# Fitting a minibinder to a bacterial phosphatase-like domain

The surface this binder covers takes in the ends of two target helices, the loops that follow them, the start of a strand and another nearby loop. It offers a few hydrophobic side chains, exposed backbone and a scattering of charges. The target is a bacterial beta-lactamase hydrolase-like protein phosphatase-like domain-containing protein, and the binder has 91 residues. All structures and shifts in binding described here are computed, not measured.

Target sequence: MMSDAFSAIHNYRAVDDRLGTSGQPTEAQLADVARAGFMTVINLALHDDPRYSLADEAGTVRSLGLDYVHIPVQFVAPKQSELLAFFDAMDARTEEKVWMHCAANYRVTVFLGLYRMVRQGWPRERAFELMDGLWKPNDVWAAFIEEALAKKPSP

Starting binder: GESDEERIERNLARFREMLKEYPPRNAVRWLLKQFEDSAELQVRAAERVAKEYGPKSPEILRALVKFLKKYVGERNEEARSLIEELEKLLQ

Structure prediction before any mutation:
């Protein structure tokens, strides 16, 4: 049985031909992402997490010919402004392959789910399906989701 | 130090190695980013790639057009001229 290059990336969840999601890839795994034709990496994690953070992820990603978008989201205190920055980054890249990650794919599953609901009109259950078998939002993240859904999108 | 031509040659050598492993769009973007300090050098590097790979690799030409527009812009006359030439080759 052959494994694909992405199955070993921490908490990898395939989305479709254009989008990939995961926890923190290694430097070698970022090279695999580049080989697959991804053109942008969006990272929602902080750069100072000794368990997950790479020494210079921006440099690594750019050396592979990818664009690097860093939107550092504090896990205990996500902000709506960070969500809007993510929406802007996604809206700018509708014609290219985008890899999204954080430390464990928890923040990404929320942000992408909200993008799907708010920008693309997806029903709620489908929009957040990547969370299934991965995690359930705590009270902070549940409130964050409800706050985002109560507001109109703004670029 | 390193002359402009030596800088171009060094980065072209790495570009050729990247093409063996990475998609052309990644390699082209990487190459042009090495010269983000100089639109002139970005255009010169792009011209060298177009001459070396031009009629044999439409994917490389499309990437050159895309990233010349993005990083140099068509208000730069040398870039605009090169983009027009590349687009004719892609027809």

At the outset, binder Glu21, Tyr22 and Pro23 gather around target Arg35. The binder's second helix, carrying Arg25, Asn26, Arg29 and Trp30, lies across target Phe38, Met39 and Ser63, and Phe67 in its fourth helix also meets Met39. Each round alters the working design, meaning the best one so far, and is judged against it.

## Round 1: Y22H and F67L

With Y22H and F67L, predicted affinity goes down sharply. Binder Tyr22 sits in a loop and rests against target Ala34, Arg35 and Leu64, while binder Phe67 covers target Met39. Both replacements are smaller, and histidine is more polar, so lost packing is a plausible cause. The variant cannot be placed reliably on the target, and neither change can be blamed alone. The starting design stays.

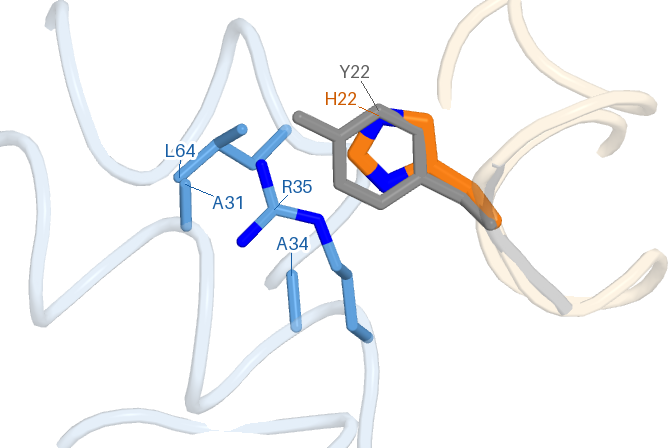
Y22H, laid onto the earlier pose near target Ala34, Arg35 and Leu64, with the old side chain gray, the new one orange and target residues blue. The close-ups each come from a single predicted structure, whose polar contacts are dashed; the text goes by what most predictions agree on, which may be fewer bonds.

## Round 2: N26V and R29A

The computed effect of N26V and R29A is strongly unfavorable for binding. Binder Asn26 hydrogen-bonds to the backbone of target Phe38. Binder Arg29 lies against target Met39, bonds to its backbone and forms a salt bridge with target Glu96. Valine and alanine side chains can make none of these polar links, which may be why no dependable pose emerges. Both changes are dropped.

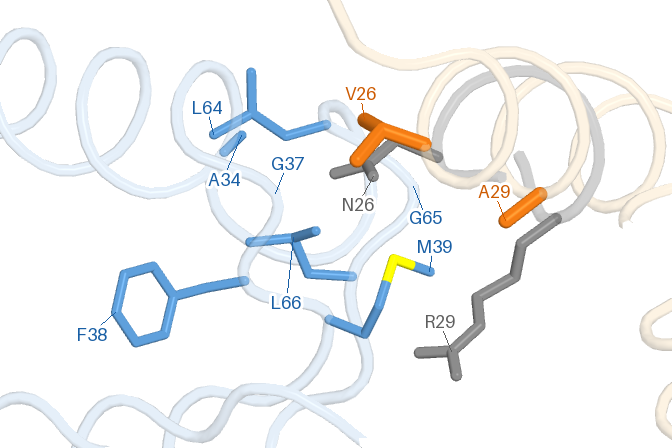
N26V and R29A beside target Phe38, Met39 and Gly65.

## Round 3: M18T, E21K and R25K

Set against the working design, the M18T, E21K and R25K variant has far inferior predicted binding. In the original, binder Met18 grazes target Ser63 and Leu64, Glu21 pairs with target Arg35, and Arg25 leans on target Met39. The variant has no trustworthy pose. Putting a positive lysine opposite Arg35 is a likely culprit, though the other changes may contribute. None is kept.

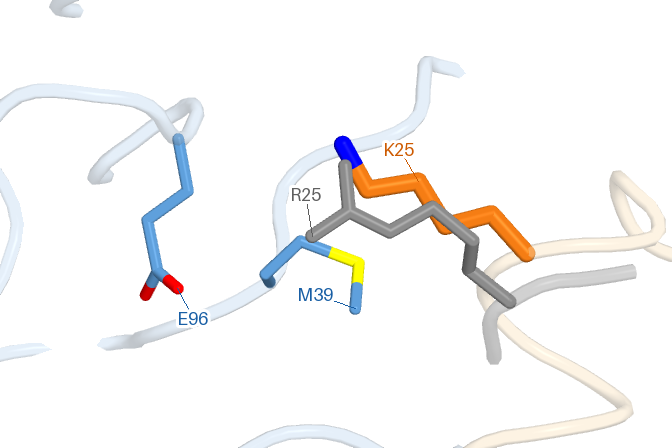
R25K with target Met39 and Glu96.

## Round 4: E21D, Y22F and W30E

For E21D, Y22F and W30E, the prediction is a large decrease in binding. Aspartate shortens the binder's reach toward target Arg35, phenylalanine removes the hydroxyl of Tyr22, and glutamate puts a charge where a broad ring rested on target Ser63. With the pose uncertain, these effects cannot be separated, and the starting design remains.

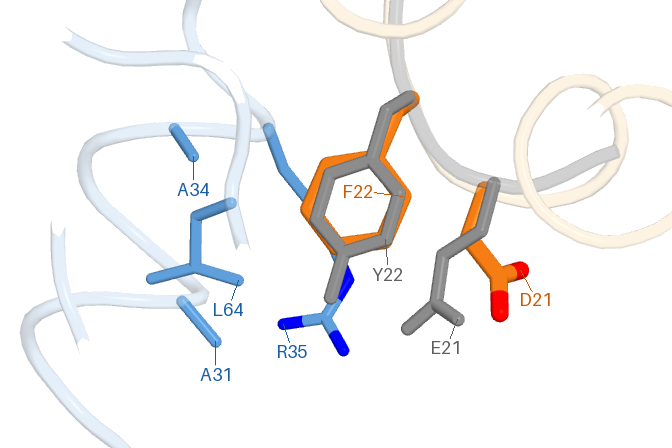
Y22F and E21D near target Ala34, Arg35 and Leu64.

## Round 5: R14A and R29V

With R14A and R29V, the modelled strength of binding shrinks. Binder Val29 still touches target Met39 and adds Gly65, but gives up arginine's backbone hydrogen bond and its salt bridge to target Glu96. Binder Arg25 takes over that bridge, apparently without making up the difference. In the first helix, Ala14 loses only a glancing contact with target Ser63. The lost polar contacts seem the likelier cost, and the variant is set aside.

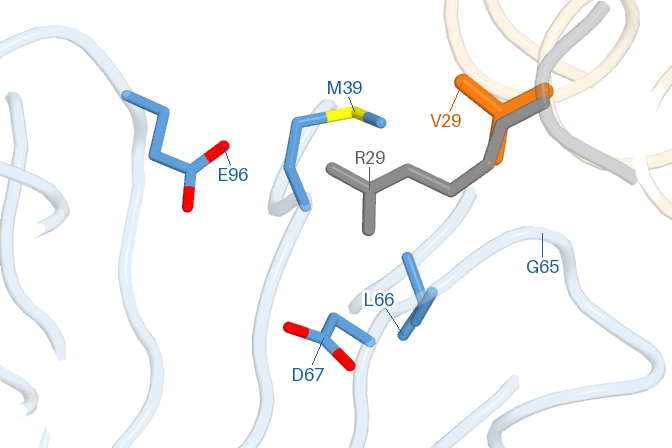
R29V among target Met39, Gly65 and Glu96.

## Round 6: R29N, K66R and E77P

Under R29N, K66R and E77P, expected affinity moves upward. Like valine, binder Asn29 sits against target Met39 and Gly65, but its amide also hydrogen-bonds to the Gly65 backbone. Elsewhere, target Asp67 gains a salt bridge from binder Lys33 and a hydrogen bond from binder Tyr71.

Binder positions 66 and 77, in the fourth and fifth helices, make no lasting target contact before or after. That points toward the short, polar Asn29 as the useful change, without isolating it. All three enter the working design.

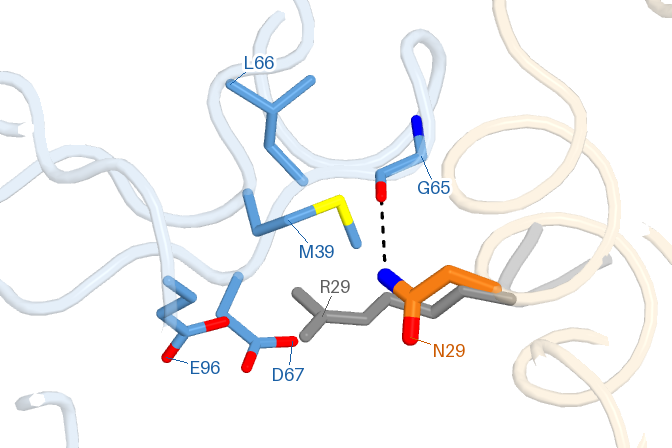
R29N with target Met39, Gly65, Asp67 and Glu96.

## Round 7: I60V and K70R

Predicted affinity for the I60V and K70R variant goes up. In the binder's fourth helix, Lys70 sat near another positive charge, target Arg93. Arginine has the same neighbor, but adds a hydrogen bond to the backbone of target Ala92 and a salt bridge with Glu96. Its broad guanidinium group can serve several partners, which probably offsets the repulsion.

Binder position 60 stays out of contact. Meanwhile, binder Arg14 gains a hydrogen bond to the target Ser63 backbone, and Asn29 gains one to target Asp67. Both changes carry forward.

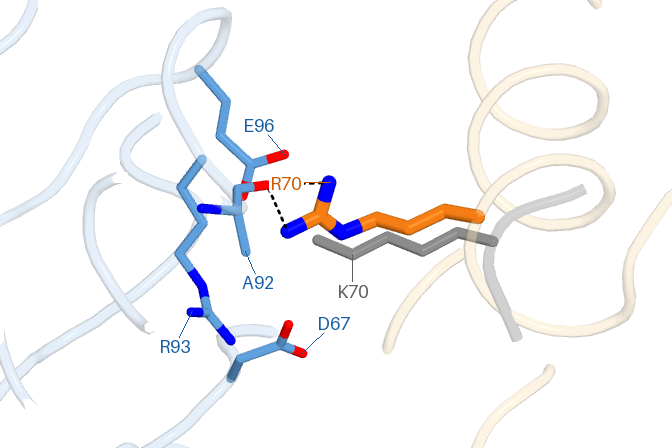
K70R beside target Ala92, Arg93 and Glu96.

## Round 8: K33N and A39S

K33N and A39S are computed to be unfavorable for binding. Binder Lys33, in the second helix, forms a salt bridge with target Asp67, whereas the shorter, neutral asparagine hardly reaches it. Binder position 39, in the third helix, has no stable target contact either way, so the lost bridge is the simplest explanation. Neither change is retained.

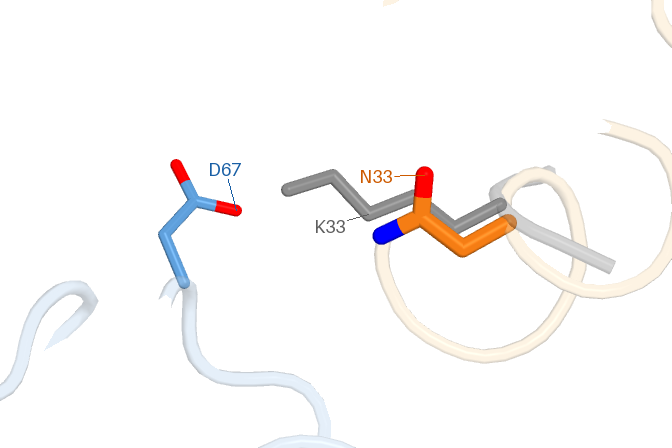
K33N opposite target Asp67.

## Round 9: R25P, K33N and L61V

Compared with the working design, the R25P, K33N and L61V variant shows inferior modelled binding. Binder Pro25 still meets target Met39, but Asn33 loses hold of target Asp67, and position 61 remains off the interface. Binder Arg14 loses its bond to target Ser63, while Arg70 settles against target Arg93. The missing salt bridge may again matter, and proline could also disturb the helix. The working design stands.

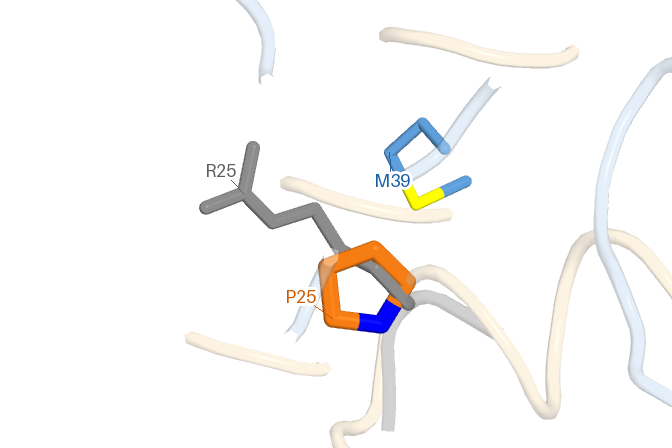
R25P against target Met39.

## Round 10: R25A, K33N and Y71K

For R25A, K33N and Y71K, the prediction is an increase in binding. Binder Ala25 keeps contact with target Met39 despite its small size. Asn33 now hydrogen-bonds to target Asp67, and Lys71, in the binder's fourth helix, replaces tyrosine's hydrogen bond to that aspartate with a salt bridge. The bond from binder Arg14 to target Ser63 disappears.

K33N also featured in the previous two rounds, but here Asp67 receives a replacement lysine. This suggests that it needs a positive partner, which either helix can supply. All three changes are adopted.

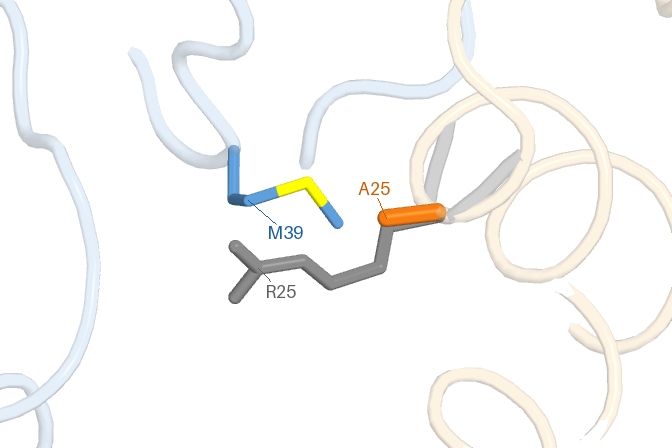
R25A next to target Met39.

## Round 11: A25R, N29R and K71Y

With A25R, N29R and K71Y, the expected strength of binding shrinks greatly. Each restores a starting residue. Binder Arg25 still touches target Met39, and Arg29 trades the Gly65 contacts for a Met39 backbone bond and salt bridges to target Asp67 and Glu96. Tyr71, however, only skims Asp67.

Two other contacts of the working design also vanish: binder Asn26 against target Gly65, and a salt bridge that binder Arg66 now makes with target Glu96. Bulky Arg29 may be gaining its partners at its neighbors' expense. The changes are discarded.

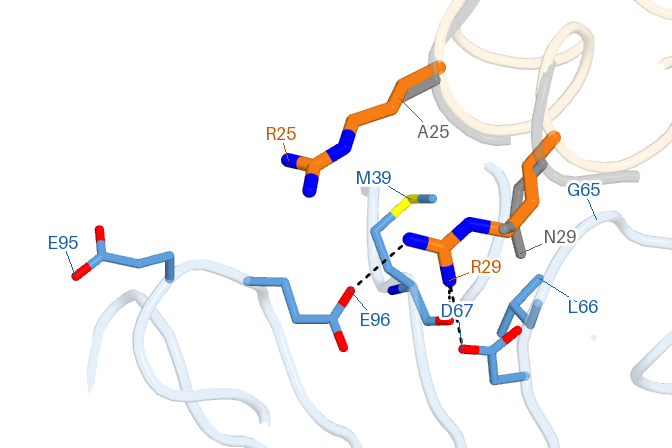
N29R and A25R near target Met39, Gly65, Asp67 and Glu96.

## Round 12: M18Q, Y22D and N26D

Under M18Q, Y22D and N26D, computed affinity moves steeply downward. In the working design, binder Met18 and Tyr22 cover target Leu64, and Asn26 holds the target Phe38 backbone. The variant docks differently: Gln18 meets target Gln74 and Val76, Asp22 bonds with target Arg51, Phe75 and Arg107, and both aspartates touch target Leu46. Polar and charged replacements probably suit the original patch poorly, and the new contacts do not compensate. Nothing carries forward.

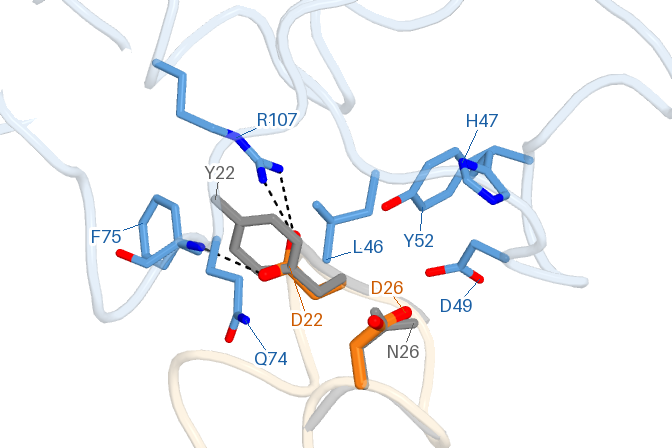
Y22D and N26D, with the old binder laid onto the new pose, near target Leu46, Phe75 and Arg107.

## Round 13: E21Q, Y22E and N26D

Predicted affinity for E21Q, Y22E and N26D goes far down. Glutamine cannot preserve the salt bridge to target Arg35, and glutamate removes the aromatic ring from binder position 22. Aspartate at 26 lacks the amide that can donate a hydrogen bond to a backbone carbonyl. No convincing pose is available to tell these losses apart, and the working design is unchanged.

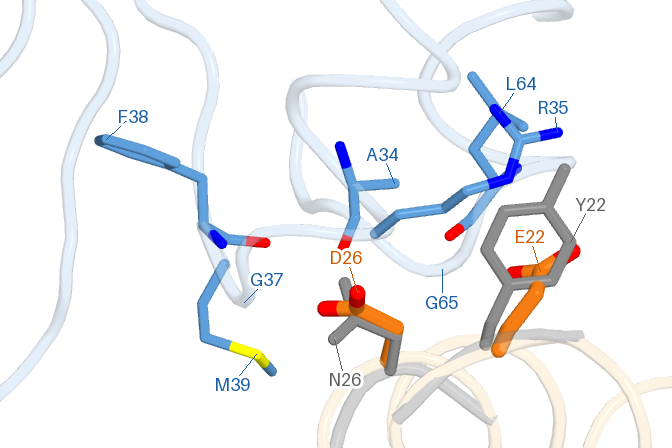
N26D and Y22E, laid onto the earlier pose, with target Arg35, Phe38 and Leu64.

## Round 14: E21F and N33F

The modelled effect of E21F and N33F is highly unfavorable for binding. Binder Phe21 only brushes target Arg35, ending the salt bridge. Phe33 finds packing against target Arg62, Gly65 and Leu66 but gives up the hydrogen bond to Asp67. Binder Asn26 also loses target Gly65, and Asn29 loses target Met39 and Asp67, suggesting that the added bulk unsettles the second helix's fit. Both changes are rejected.

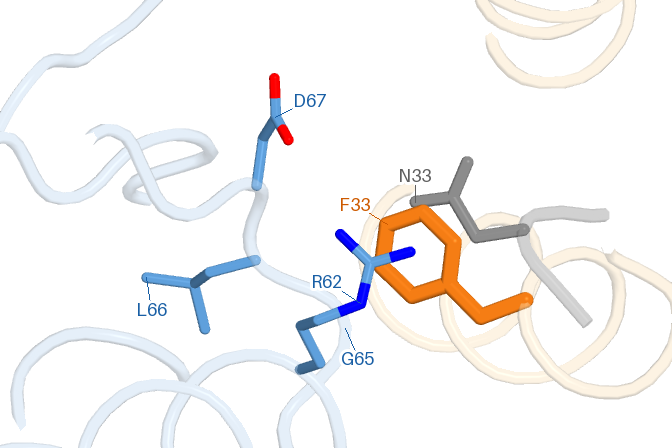
N33F beside target Arg62, Gly65, Leu66 and Asp67.

## Round 15: N29E, W30D and R66M

Beside the working design, the N29E, W30D and R66M variant is far inferior in predicted binding. The changes put an acid where binder Asn29 bonded to target Asp67, strip the ring from against target Ser63, and remove a positive partner of target Glu96. Charge repulsion and lost packing are reasonable guesses, but there is no reliable pose to check them against. The variant is dropped.

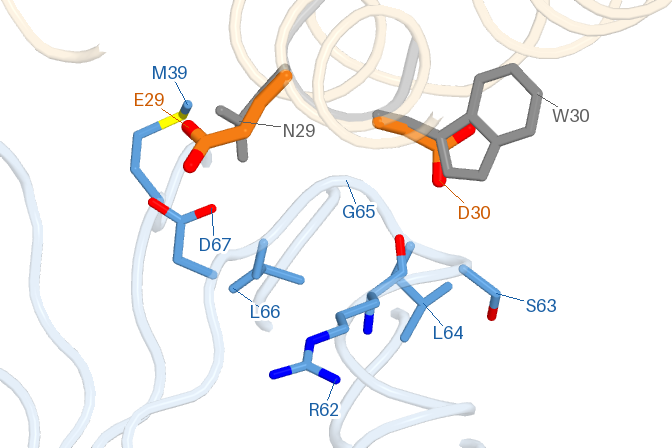
N29E and W30D, laid onto the earlier pose, near target Met39, Ser63, Gly65 and Asp67.

## The final design

The best design is the one from round 10, with predicted binding far better than at the start and a confidently modelled interface. It carries R25A, R29N, K33N, I60V, K66R, K70R, Y71K and E77P.

Final binder: GESDEERIERNLARFREMLKEYPPANAVNWLLNQFEDSAELQVRAAERVAKEYGPKSPEVLRALVRFLKRKVGERNPEARSLIEELEKLLQ

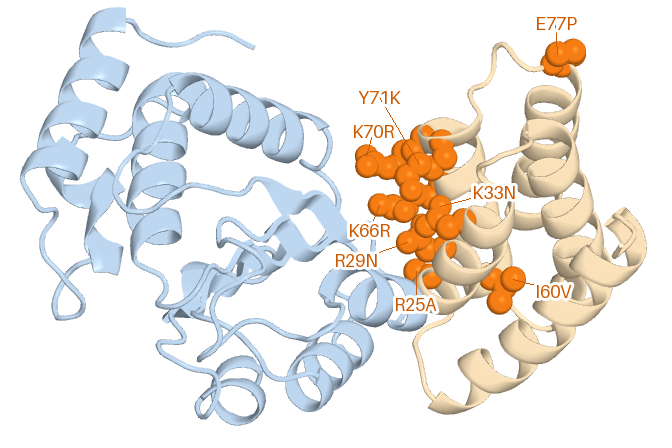
The final complex, with the target pale blue, the binder pale orange and side chains that differ from the start as orange spheres.

## What this target wants

Around target Arg35 and Leu64, the predictions favor glutamate at binder position 21 and packing from Met18, Tyr22 and Pro23, with Trp30 nearby on target Ser63. Every variant altering 18, 21, 22 or 30 fares much worse, though always with several changes at once.

In the middle, they favor compact side chains: alanine at binder position 25 against target Met39, and asparagines at 26 and 29 bonding to the backbone of target Phe38 and Gly65. The target's acids are best served by positive partners. Asp67 takes binder Lys71, supported by Asn29 and Asn33, while Glu96 takes binder Arg66 and Arg70.

The same predictions argue against acids at binder positions 22, 26, 29 and 30, against arginine at 29 or phenylalanine at 33, and against taking a lysine away from target Asp67 without supplying another.